Fitting a minibinder to a Chloroflexota monooxygenase

A protein surface that mixes greasy and charged side chains poses an awkward chemical problem: a binder has to cover the nonpolar patches without stranding the charges beside them. The target here, an antibiotic biosynthesis monooxygenase from Chloroflexota, offered such a site. Leucines, an isoleucine and a phenylalanine lay among histidines, lysines and a glutamate, spread over helices, strands and a loop.

Target sequence: MFVVCNRVSIHPDHAPQFEAMFMSRAHKVDQMPGFVSFQLLKPMKASDGYVVMVTWESKEHYHAWLKSESFHQGHSRTGSLPEGTMTSPQTIELYELLEHTRAEVS

Starting binder, 80 residues: SEEEDDNLPISQKDFERLMRRMKRAYERDDIKGVEETFDRITRRLMAKLTPESEENMKRAIDVYEELMKKLKEKEAKKKQ

Predicted starting complex, target first:
């Protein structure tokens, strides 16, 4: 499996709007072929950034999403956020998932 | 100065330079070079998304997929 982490620094005054926007976007990315999971991580320490983490079945599924209407629509929504919402350029990190151990479901 | 280019919106000139670098890595059968250059292209485009960068994203992905297909075909022939 293939993991994409998008690390973003968000101005505190705009964090609620940023969070709301991503909650609505998860519905569309979760319909993409090869989508496994979406996680939005809010930093507990002010010096840390938010993490948007998407897990795909493969790197090829991630590339197909980058070409998709779902990706384009998400970008258009980001343009509606207040100026200065992101306080630094976003950082994209790509990972191969080597191990995934989960708790047993009752 | 080149590190400053990574922190600025990618120009069309910079994009085409990276695309040529990826193709040259392909010509050397350098699979890692193709992948690393492609990853750099996508990161630079993602740093600031515009209609132009989204169009270039599609172009870059299409070229990358074609080059990787050809490299896999060459690798399969070598195993025979």
């Amino acid at each position: 499996m293939f993991v994409v982490c998008n690390r973003v620094s968000i101005h505190p005054d705009h964090a609620p709007q940023f969070e709301a926007m991503f909650m609505s976007r998860a519905h569309k990315v979760d319909q993409m072929p090869g989508f496994v999971s979406f996680q939005l991580l809010k930093p507990m320490k002010a010096s840390d950034g938010y993490v948007v983490m998407v897990t795909w079945e493969s790197k090829e599924h991630y590339h197909a999403w980058l070409k998709s209407e779902s990706f384009h629509q998400g970008h258009s929504r980001t343009g509606s956020l207040p100026e200065g919402t992101m306080t630094s350029p976003q950082t994209i990190e790509l990972y191969e998932l080597l191990e995934h151990t989960r708790a047993e479901v009752s | 100065s080149e590190e400053e280019d990574d922190n600025l919106p990618i120009s069309q000139k910079d994009f085409e330079r990276l695309m040529r670098r990826m193709k040259r890595a392909y010509e050397r059968d350098d699979i890692k070079g193709v992948e690393e250059t492609f990853d750099r292209i996508t990161r630079r485009l993602m740093a600031k998304l515009t209609p132009e960068s989204e169009e270039n994203m599609k172009r870059a992905i299409d070229v990358y997929e074609e080059l990787m297909k050809k490299l896999k075909e060459k690798e399969a022939k070598k195993k025979q």

All the structures and binding effects below were predicted by computer, and none was measured.

The binder met the site mainly through helix 3, helix 4 and the loop between them. Helix 3 reached the target's K59, H63 and F71 and the stretch from Q90 to L94, while helix 4 lay along the target's helical face from K59 to H75. A script chose the mutations, and each variant was built from the current lead and compared with it. Mutations always refer to the binder.

The first variant combined I61L, D62A and Y64K in helix 4, and from what the model said, it likely diminished binding. I61 had rested against the target's L66 and K67, D62 had formed a salt bridge with that lysine, and Y64 had touched the target's H63 and hydrogen-bonded to its K59. The variant could not be placed reliably. Removing an acid and adding a base near two lysines may have been unfavorable, and the starting design remained the lead.

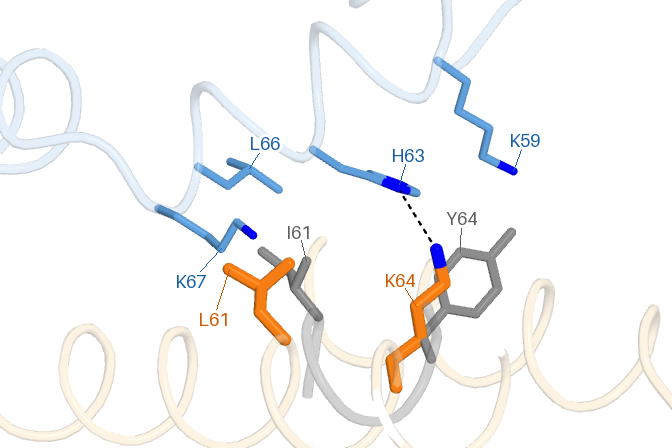
I61L and Y64K near the target's K59, H63, L66 and K67, with old side chains in gray, new ones in orange and target residues in blue. The close-ups each come from a single predicted structure, whose polar contacts are dashed; a bond that most other predictions lack is treated as absent in the text.

The computed verdict on E35P, D39E and E65T was greatly reduced binding. E35 and E65 had paired with the target's K59 and K67, respectively, and D39 had touched its L94. No dependable pose emerged. Two charge partners were gone, and proline, which lacks a backbone NH, may also have disrupted helix 3.

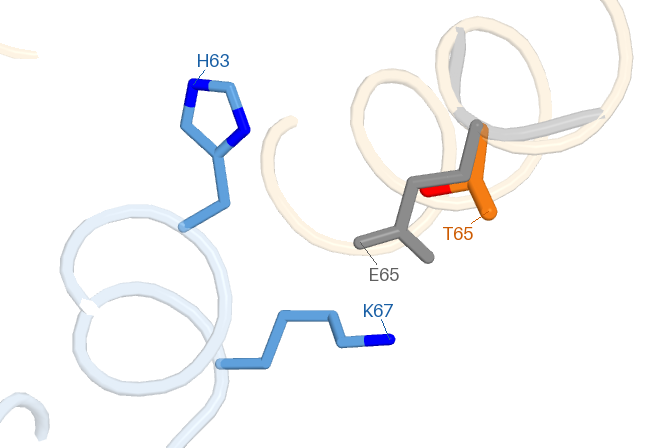
E65T beside the target's H63 and K67, with the variant laid onto the earlier pose.

With F38L, L49Y and I61F in place, predicted binding was far stronger than for the lead. F61 kept the isoleucine's contacts with the target's L66 and K67 and also reached H63, from which the smaller L38 had largely withdrawn. In the loop, Y49 still lay against the target's F71 and H75, though the backbone hydrogen bond to H75 disappeared. The binder's T42 and M46 now met the target's L66, and R43 met L94, while D62 lost its salt bridge. A broad ring at 61 may have seated the helices better, but the mutations could not be credited separately. All three were carried forward.

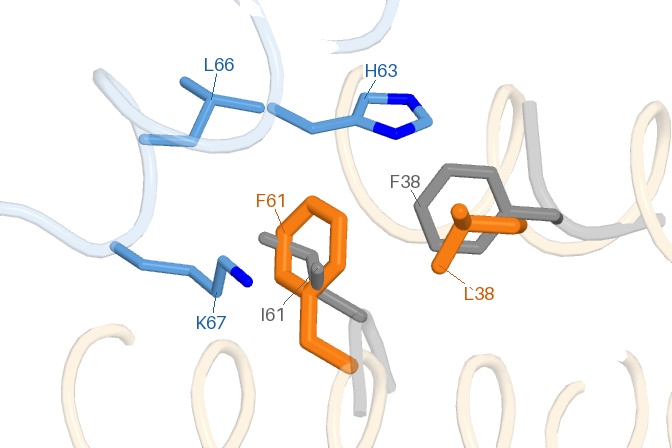
I61F and F38L with the target's H63, L66 and K67.

According to the model, D39W, M57Y and F61Y likely weakened binding a great deal. In the current lead, D39 paired with the target's K59, M57 lay against its L66 and F71, and F61 covered the neighboring patch. The variant had no trustworthy pose. It had lost an acid and enlarged three interface side chains, so crowding was a plausible cause.

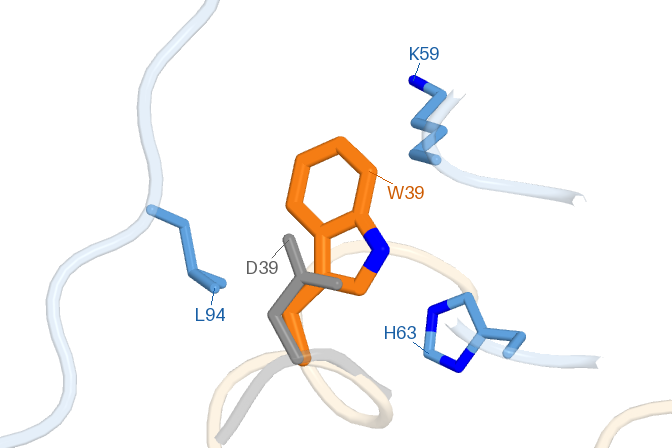
D39W near the target's K59, H63 and L94.

For E54K and E65D, the predicted verdict was essentially unchanged binding. K54 gave up the glutamate's hydrogen bond to the target's H72, stayed against that ring, and formed a salt bridge with the target's E69. The shorter D65 still paired with the target's K67. One polar interaction may simply have replaced another, and neither mutation was kept.

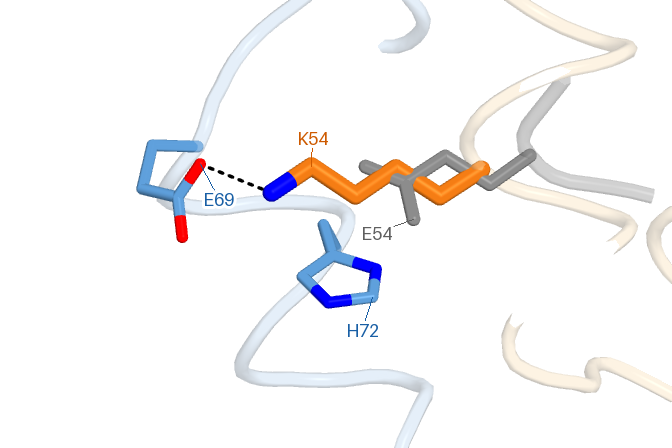
E54K with the target's E69 and H72.

With D39Q, F61M and Y64S, binding was expected to be much weaker than for the current lead. Glutamine could not reproduce the salt bridge from D39 to the target's K59, and both rings that had lain against the target's H63 were gone. The model found no convincing placement, leaving the share of each loss unknown.

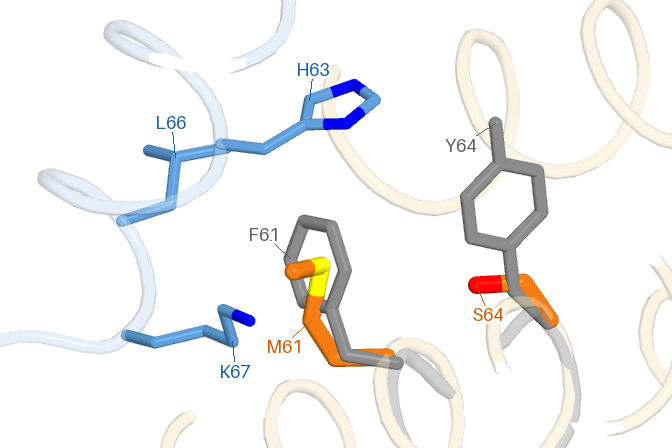
F61M and Y64S near the target's H63, L66 and K67, with the variant laid onto the earlier pose.

The model suggested that F61N and Y64T likely cut binding sharply. The same two rings were replaced, this time with D39 intact, and again the pose was uncertain. Small polar side chains were probably poor cover for the target's H63, its L66 and the hydrocarbon stem of its K67.

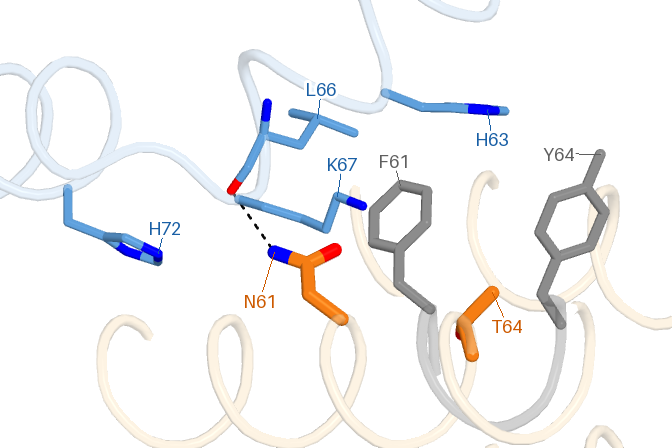
F61N and Y64T with the target's H63, L66, K67 and H72.

The verdict on R43E, M57F and F61N was a large drop in predicted binding. R43 had lain across the target's I92 and L94, as arginine's long stem allows, while M57 and F61 had flanked its L66. No reliable complex was found. Adding a ring at 57 did not rescue a variant that lacked one at 61 and had its charge reversed at 43.

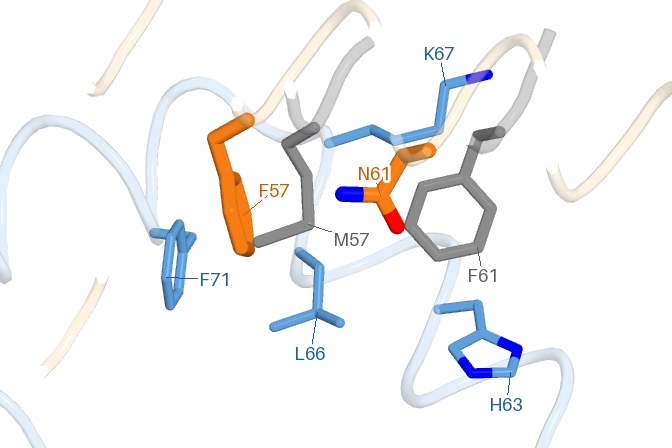
M57F and F61N near the target's H63, L66, K67 and F71.

Once T42M and E54K were in place, modelled binding was stronger than for the current lead. M42 touched the target's L66, as the threonine had, but with a longer, nonpolar side chain, and K54 again paired with the target's E69. The binder's Y49 moved from the target's F71 to H72, and R43 left L94. Because E54K had made little difference alongside E65D, methionine was the likelier source of the gain, although it was never tested alone. Both mutations joined the lead.

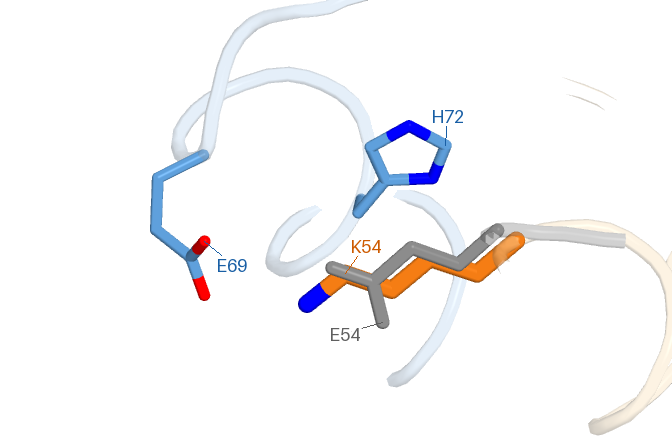
E54K beside the target's E69 and H72.

Going by the model, A47Q, F61V and E65D likely reduced binding severely. Q47 hydrogen-bonded to the backbone of the target's Q90, where A47 had made a backbone-to-backbone bond, and D65 kept its salt bridge. V61 still touched the target's H63 and K67 but no longer reached L66, and the binder's P9 left the target's P89. New contacts from L38, Y49 and D62 did not compensate. Since E65D had appeared tolerable earlier, suspicion fell on the undersized valine or the change at 47.

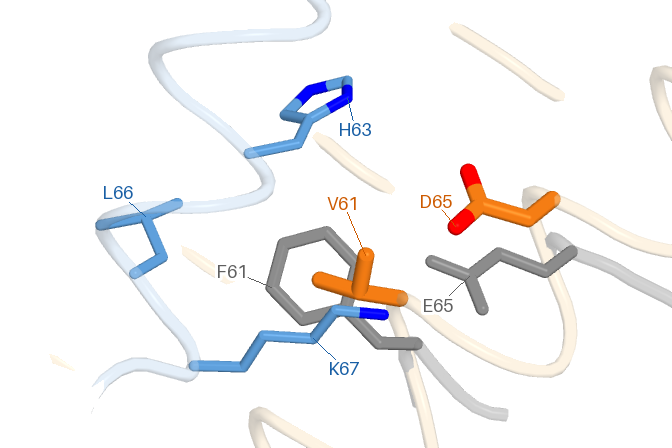
F61V and E65D with the target's H63, L66 and K67.

The model's verdict on L38F and Y64I was reduced binding. The restored F38 pressed against the target's H63, which leucine had only grazed, but I64 made no lasting contact with the target where tyrosine had met that same histidine. A ring at 38 was apparently no substitute for one at 64.

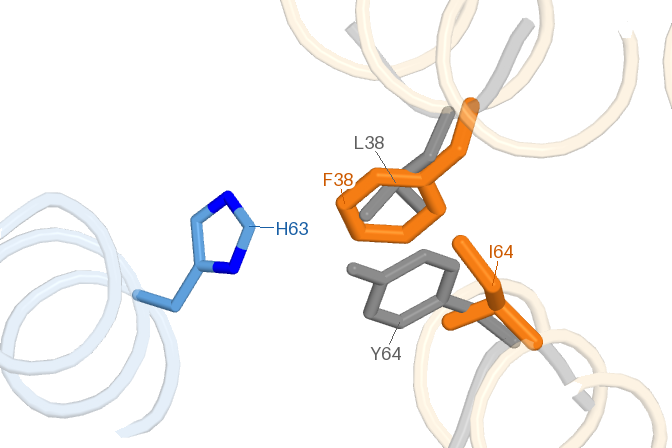
L38F and Y64I around the target's H63.

With A47H, Y49S and E65K in place, predicted binding fell far below that of the current lead, and the pose became uncertain. A47 had sat against the backbone of the target's Q90, Y49 had touched its H75 and hydrogen-bonded to H72, and E65 had paired with its K67. Serine probably fell short of the histidines, and lysine at 65 would have faced a like charge.

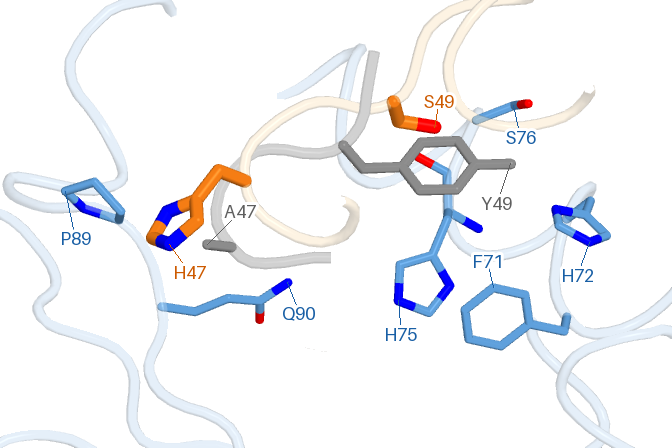
Y49S and A47H near the target's F71, H72, H75 and Q90, with the variant laid onto the earlier pose.

From what the model said, R43W and M46N likely diminished binding greatly. R43 had touched the target's I92, whereas W43 also reached W65, L66, F71 and H75 and hydrogen-bonded to Y62. N46 kept the target's F71 and bonded to H75, but lost the methionine's contacts with L66, I92 and the Q90 backbone. The whole binder shifted. Its N7 and E35 found new partners, but the P9 contact, the D39 salt bridge and the A47 backbone bond were lost. The tryptophan's wide reach seemed to come at the expense of the original fit.

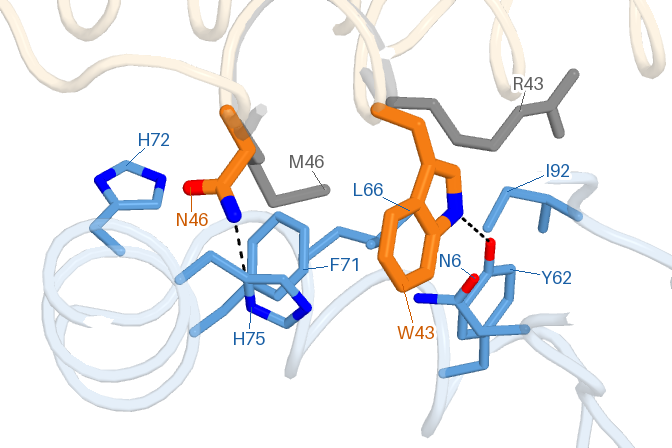
R43W and M46N among the target's Y62, L66, F71, H75 and I92, with the old binder laid onto the new pose.

The computed verdict on R43H, Y64L and E65R was much poorer binding. These replaced the side chains that had met the target's I92, H63 and K67, respectively, and no clear pose survived. Arginine at 65 may have repelled the lysine that glutamate had attracted, though the other changes could have mattered as much.

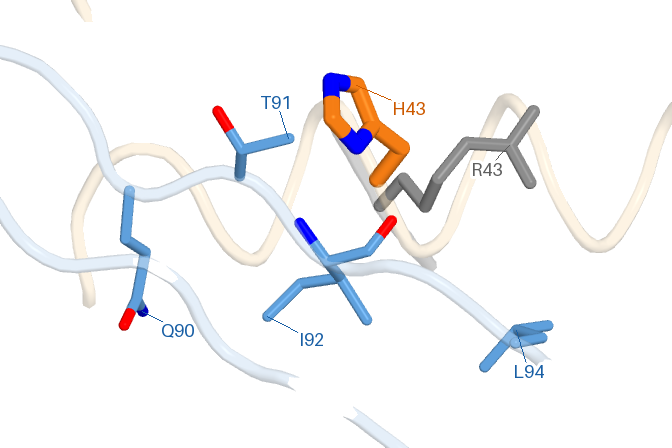
R43H near the target's Q90, T91, I92 and L94, with the variant laid onto the earlier pose.

With L38F, Y49L and K54F, expected binding was weaker than for the current lead. F38 regained the target's H63, and F54 spread over its F71, H72 and H75, at the cost of the salt bridge to E69. L49 kept the target's H75 but lost H72, and the binder's M42 and M57 both came away from the target's L66. The added rings apparently did not repay the lost polar bonds and looser packing.

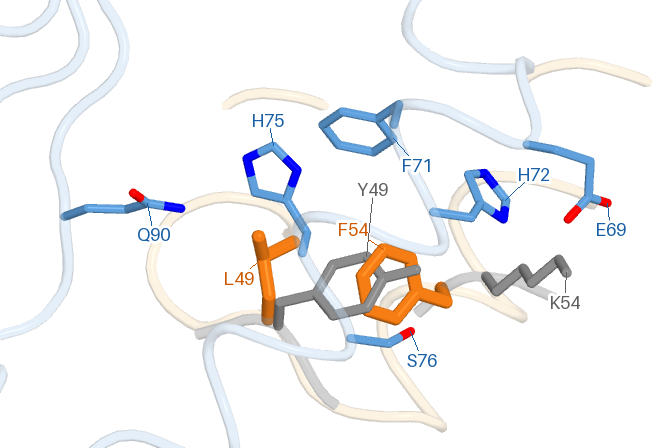
K54F and Y49L near the target's E69, F71, H72 and H75.

The model indicated that M46L and K69R likely enhanced binding. L46 kept the methionine's contacts with the target's F71 and I92 and its backbone bond to Q90, but no longer touched L66. The binder's residue 69, in helix 4, had no consistent contact as either lysine or arginine. The contacts did not explain the gain, though the less flexible leucine may have been easier to hold in place. Both mutations were kept.

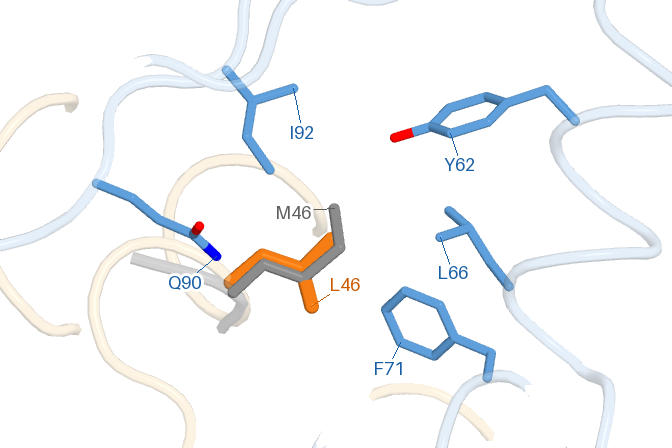
M46L with the target's Y62, L66, F71, Q90 and I92.

That variant was the best overall, carrying F38L, T42M, M46L, L49Y, E54K, I61F and K69R. Its interface was modelled with confidence, and its predicted binding was far better than that of the starting design.

Final binder: SEEEDDNLPISQKDFERLMRRMKRAYERDDIKGVEETLDRIMRRLLAKYTPESKENMKRAFDVYEELMRKLKEKEAKKKQ

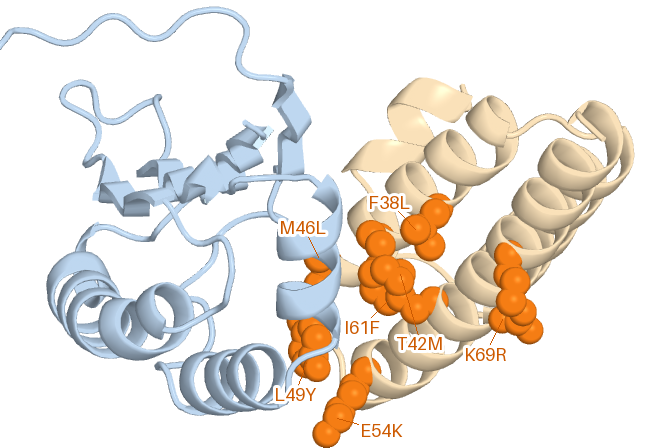
The whole final complex, with the target in pale blue, the binder in pale orange and the side chains that differ from the start as orange spheres.

The predictions favored a nonpolar center over the target's L66, F71 and I92, supplied by the binder's M42, L46, M57 and F61. They also favored rings against the target's histidines, with F61 and Y64 at H63 and Y49 at H72 and H75, alongside the smaller leucine at 38. Around that center, the preferred charges were complementary: acids at binder positions 39 and 65 for the target's K59 and K67, and lysine at 54 for its E69. Along the target's Q90 to I92 stretch, R43, L46 and the small A47 made hydrogen bonds to the backbone.

Because mutations always came in groups, the warnings were inferences too. The predictions disfavored variants that gave up F61 or Y64, put a positive charge at 65, replaced D39 or R43, placed a ring at 57, or made 46 polar. Extra bulk was no guarantee of better modelled binding, especially when it came with lost salt bridges or backbone hydrogen bonds.